Tuning a minibinder against a plant glutaredoxin domain

The target is a glutaredoxin domain-containing protein from the flowering-plant group Pentapetalae, and the sequence may be just one domain of it.

Target sequence: MQKSVSCKSTWAAQPISSGSSSTSTSPTPQATTVEAAVSGNAVIVFGRSGCFMCHVARRLLLGHGVNPTVFEVGEKDEASVIEELTRIAAVDGTGVGLSVQFPVFFFGGKMFGGLEKVMGAHISGDLVPILREAGALWL

Starting binder, 80 residues: DFFSGFKNRREFLRALEKEFERAWRKYEKKFSKREADQFRELFRLLLAPFKNHEGGEPSPEAQESMQYLFEILIDLMEKQ

The target's site is mostly helical. One stretch carries F52, M53, H55, V56, R59 and L60, just after loop residue C51; another carries L115, E116, M119, H122 and I123. The binder meets them mainly through its second and third helices.

All structures and outcomes here come from computation, with nothing measured in the laboratory. Each step changes the baseline, the best binder so far.

Step 1. The binder's L42, in helix 2, rests against target F52, M53 and V56. What does L42→A do? Result: The variant is predicted to bind worse and has no reliable modelled position on the target. Alanine is probably too short to fill this hydrophobic patch.

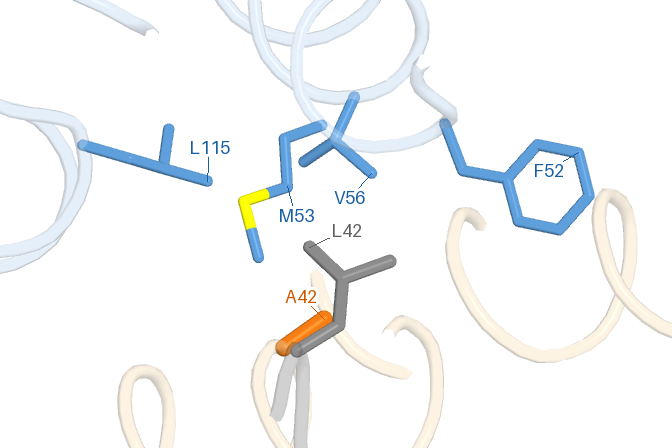
L42→A overlaid on the earlier pose near target F52, M53, V56 and L115, with the old side chain gray, the new orange and the target blue. Only one of the repeated predictions is pictured each time, with dashes for its possible hydrogen bonds; the text goes by what most predictions agree on, which may be fewer bonds.

Step 2. In helix 3, binder L76 touches target H55. How does the polar substitution L76→Q fare? Result: It is predicted to be harmful, leaving the binder's placement uncertain. An amide may suit this spot less well than a nonpolar side chain.

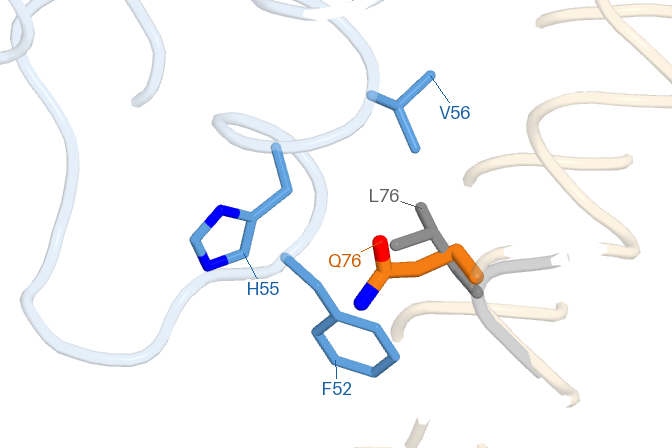
L76→Q beside target F52, H55 and V56.

Step 3. Binder F39, in helix 2, leans on target F52. What follows when F39→Y adds a hydroxyl? Result: The design is predicted to bind worse, and no dependable pose emerges. The hydroxyl may lack room or a hydrogen-bond partner.

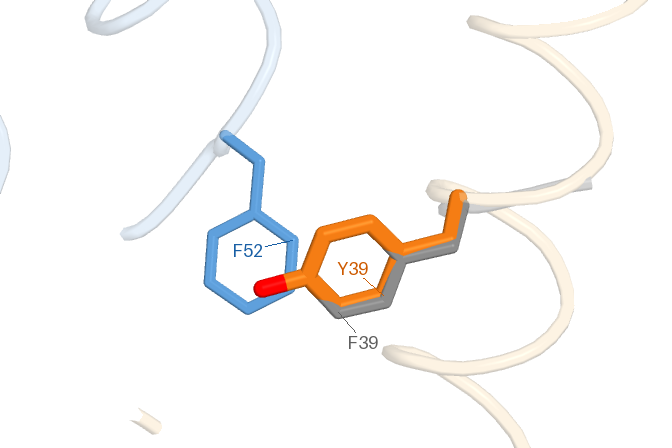
F39→Y overlaid on the earlier pose near target F52.

Step 4. Binder L42 still sits against target F52, M53 and V56. What about the larger L42→F? Result: This is predicted to be very harmful, with no trustworthy arrangement of the complex. Since alanine also loses, shape seems to matter, and a rigid ring may crowd the patch.

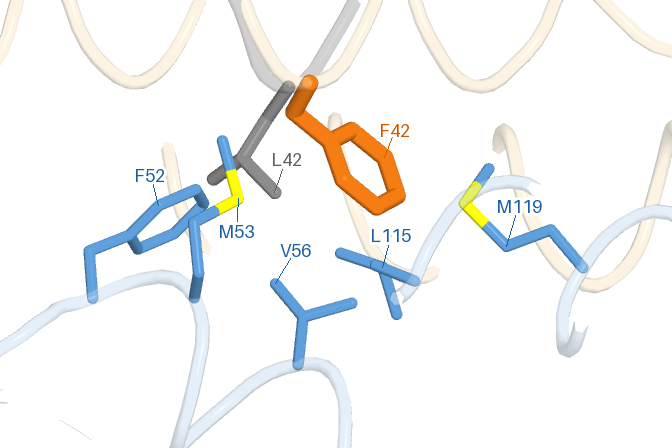
L42→F among target F52, M53, V56, L115 and M119.

Step 5. Binder S65, in helix 3, touches target H122 and I123 and forms a backbone hydrogen bond with H122. What comes of S65→M? Result: The variant is predicted to bind far worse and cannot be placed with confidence. A long side chain plausibly obstructs the helix's close approach.

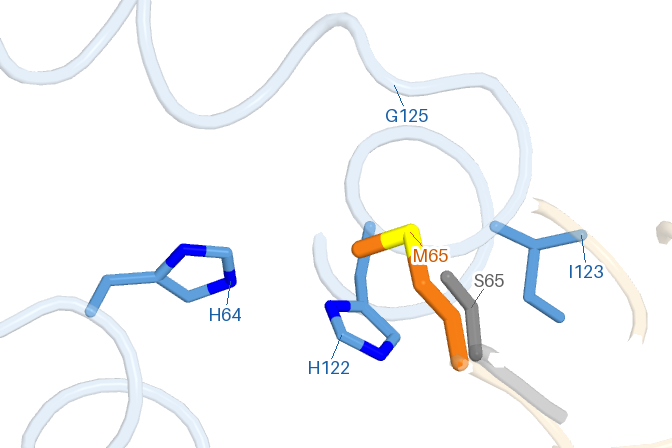
S65→M overlaid on the earlier pose near target H64, H122, I123 and G125.

Step 6. Next door, binder M66 contacts target I123. How does M66→D change things? Result: The substitution is predicted to be harmful. The binder adopts a different pose, with D66 against target F52, perhaps because a charge is costly to bury beside I123.

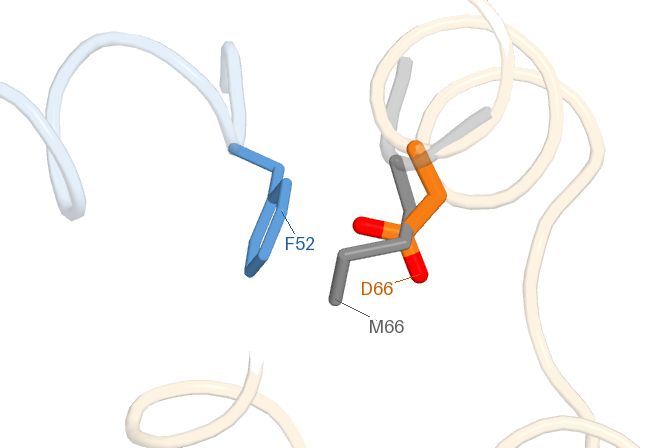
M66→D near target F52, with the old binder overlaid on the new pose.

Step 7. Binder S65 meets target H122 and I123, while L76 meets H55. What happens when S65→A and L76→V shrink both? Result: The pair is predicted to be helpful and becomes the baseline. A65 keeps the contacts and backbone hydrogen bond, and V76 touches target V56 as well as H55. Binder L45 loses target M53, and binder P49 loses target G120. Compact nonpolar groups may seat helix 3 better, though neither substitution can be credited separately.

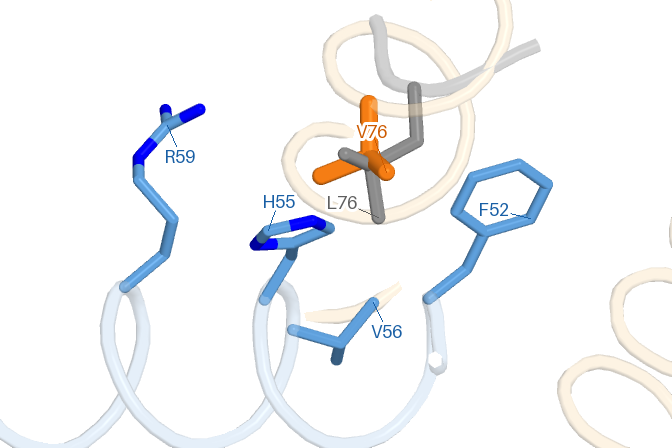
L76→V beside target F52, H55, V56 and R59.

Step 8. In helix 3, binder Y68 touches target L60 and H122, and L69 touches L60, M119, H122 and I123. What if Y68→L and L69→F move the aromatic ring along? Result: The design is predicted to bind much worse. The pose shifts: L68 meets target R59 and L60, F69 has no lasting contact, and binder E61 replaces A65 in the backbone hydrogen bond to H122. The ring may not fit leucine's niche, but either change could be responsible.

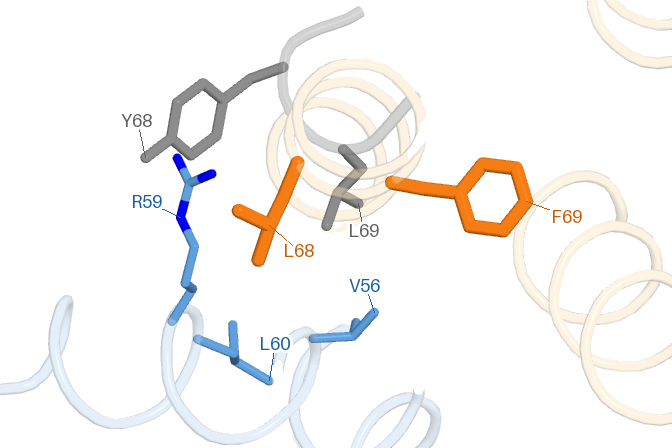
Y68→L and L69→F near target V56, R59 and L60, with the old binder overlaid on the new pose.

Step 9. Binder Q38, in helix 2, touches target F52 and hydrogen-bonds to its backbone, while binder loop residue P49 touches I123. How do Q38→F and P49→Y fare together? Result: They are predicted to be strongly harmful, and no convincing pose remains. Phenylalanine's side chain cannot make that hydrogen bond, and losing proline may reshape the loop; their effects cannot be separated.

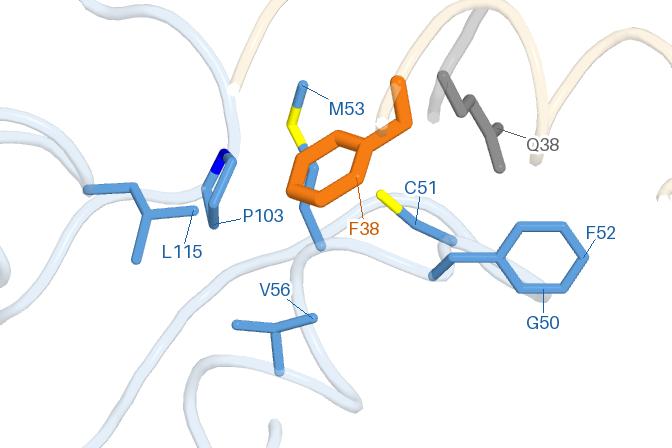
Q38→F overlaid on the earlier pose near target C51, F52, M53 and V56.

Step 10. Binder D75, in helix 3, forms a salt bridge with target R59. What does the similarly sized D75→N do? Result: The variant is predicted to bind far worse, with its placement unresolved. Asparagine keeps the shape but drops the charge, suggesting that the ion pair anchors this helix.

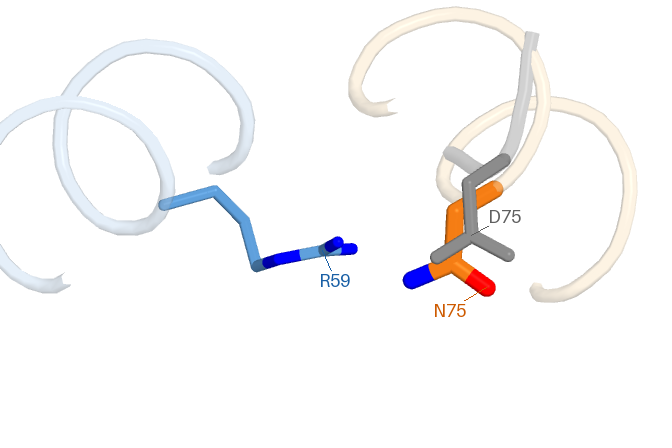
D75→N overlaid on the earlier pose near target R59.

Step 11. Binder A48, at the end of helix 2, only grazes target E116. What is the effect of A48→R? Result: It is predicted to be harmless but no improvement, so the baseline stays. The arginine lies against E116 and forms a salt bridge, which may be too exposed to water to add much.

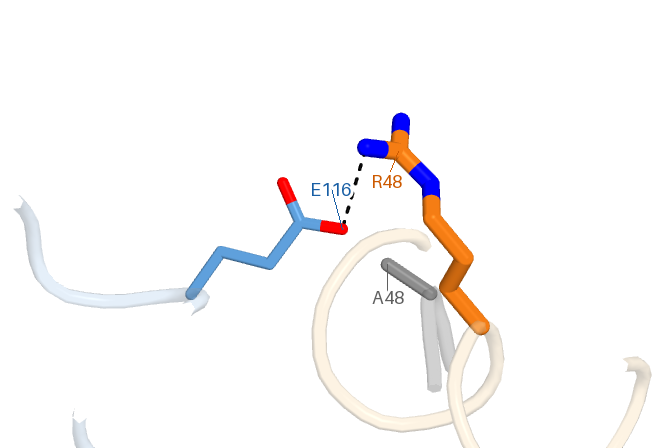
A48→R beside target E116.

Step 12. Binder Q38 touches target F52 and hydrogen-bonds to its backbone. What changes with Q38→E? Result: The design is predicted to bind better and becomes the baseline. E38 keeps the hydrogen bond and now rests against target C51. F52 sits at the start of a helix, where free backbone NH groups likely welcome a negative charge.

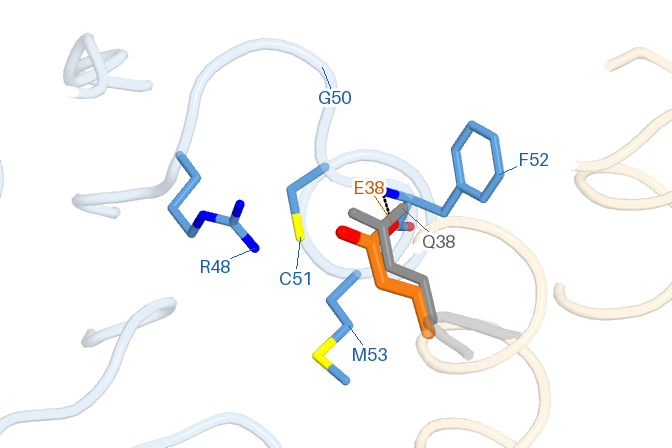
Q38→E near target R48, G50, C51, F52 and M53.

Step 13. Binder A62, in helix 3, scarcely reaches target I123. How does A62→V compare? Result: It is predicted to be harmless, without gain, and is not kept. V62 settles against I123 while binder L46 loses target M119, so the changes may cancel.

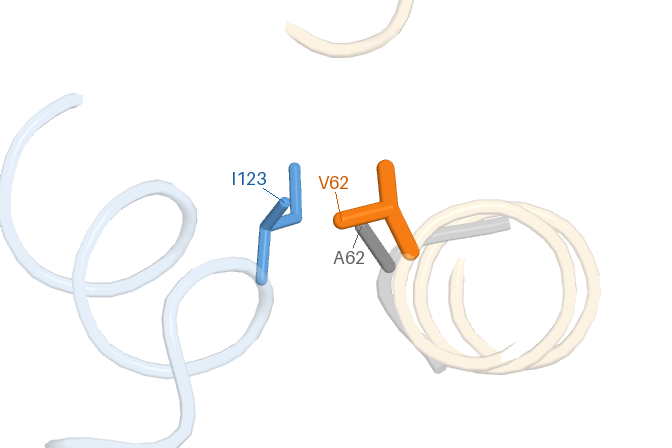
A62→V beside target I123.

Step 14. Binder L42 lies against target F52, M53 and V56. What does L42→M bring? Result: The substitution is predicted to be helpful and joins the baseline. M42 keeps those partners and reaches target L115, while binder E38 gains contact with M53. A long, flexible chain probably fills space that alanine leaves empty and phenylalanine fits poorly.

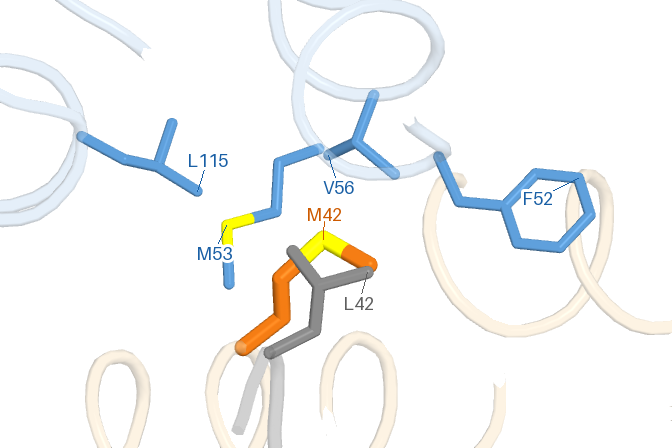
L42→M among target F52, M53, V56 and L115.

Step 15. Binder L73, in helix 3, just brushes target V56. Does L73→I matter? Result: The variant is predicted to bind about as well, and the baseline stands. I73 makes firmer contact with V56, but trading similar hydrophobic groups seems to add little.

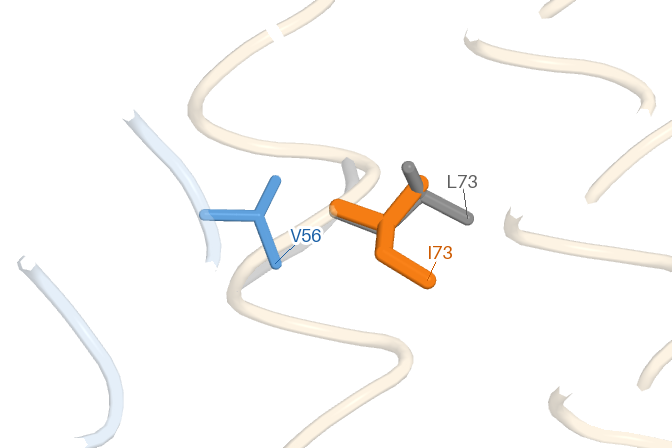
L73→I beside target V56.

Step 16. Binder E64, in helix 3, has no persistent target contact. What does reversing its charge with E64→R do? Result: The reversal is predicted to be harmless and is not retained. R64 also stays clear of the target, which likely explains the indifference.

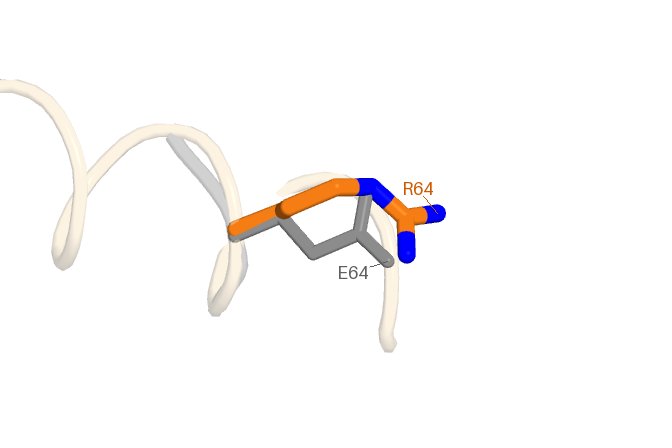
E64→R, with no target residue close enough to draw.

Step 17. Binder M42 touches target F52, M53, V56 and L115, and Y68 touches L60 and H122. What comes of combining M42→S and Y68→W? Result: The pair is predicted to be very harmful. W68 adds target G63 and H64, but S42 keeps only M53. Binder E38 trades its backbone hydrogen bond for a salt bridge with target R48, and binder K79 comes near the like-charged R59. Lost packing at position 42 would fit step 1, though tryptophan may share the blame.

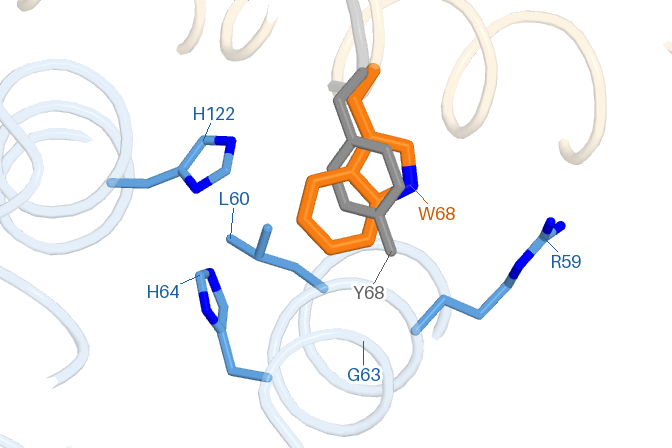
Y68→W near target R59, L60, G63, H64 and H122.

Step 18. The binder's N52 sits in a loop without any regular target contact. How does N52→R fare? Result: It is predicted to bind about the same, leaving the baseline unchanged. The arginine finds no steady partner either, so this position appears to lie outside the interface.

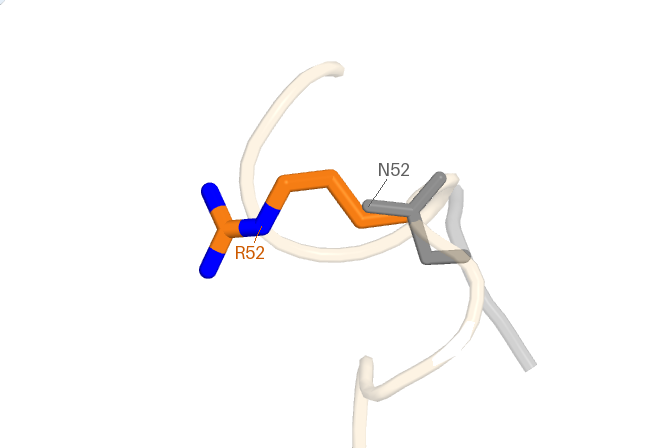
N52→R, with no target residue near enough to show.

The best design carries Q38→E, L42→M, S65→A and L76→V. It is predicted to bind far better than the starting binder, and its interface is modelled with confidence.

Final binder: DFFSGFKNRREFLRALEKEFERAWRKYEKKFSKREADEFREMFRLLLAPFKNHEGGEPSPEAQEAMQYLFEILIDVMEKQ

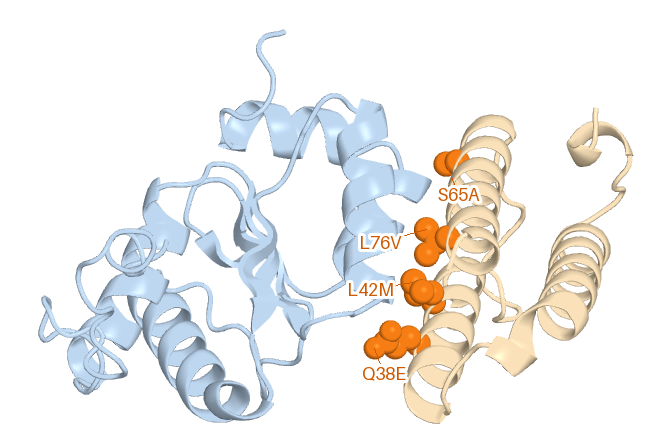
The final complex, with the target pale blue, the binder pale orange and side chains that differ from the start as orange spheres.

The predictions favor a closely fitted hydrophobic interface with polar anchors. On binder helix 2, they favor methionine at 42 against target F52, M53, V56 and L115, phenylalanine over tyrosine at 39, and glutamate at 38 for the F52 backbone. On helix 3, they favor a negative charge at 75 facing target R59 and methionine over aspartate at 66 beside I123. They also favor a small residue at 65 and a nonpolar one at 76, although alanine and valine are tested there only together. Y68 and L69, which cover target L60 and H122, look best left alone, on evidence from paired substitutions.

The predictions argue against a tiny or aromatic side chain at 42, bulk at 65, glutamine at 76 and removal of the charge at 75. Extra contacts at binder positions 48, 62 and 73, or arginine at 52 and 64, bring no predicted gain.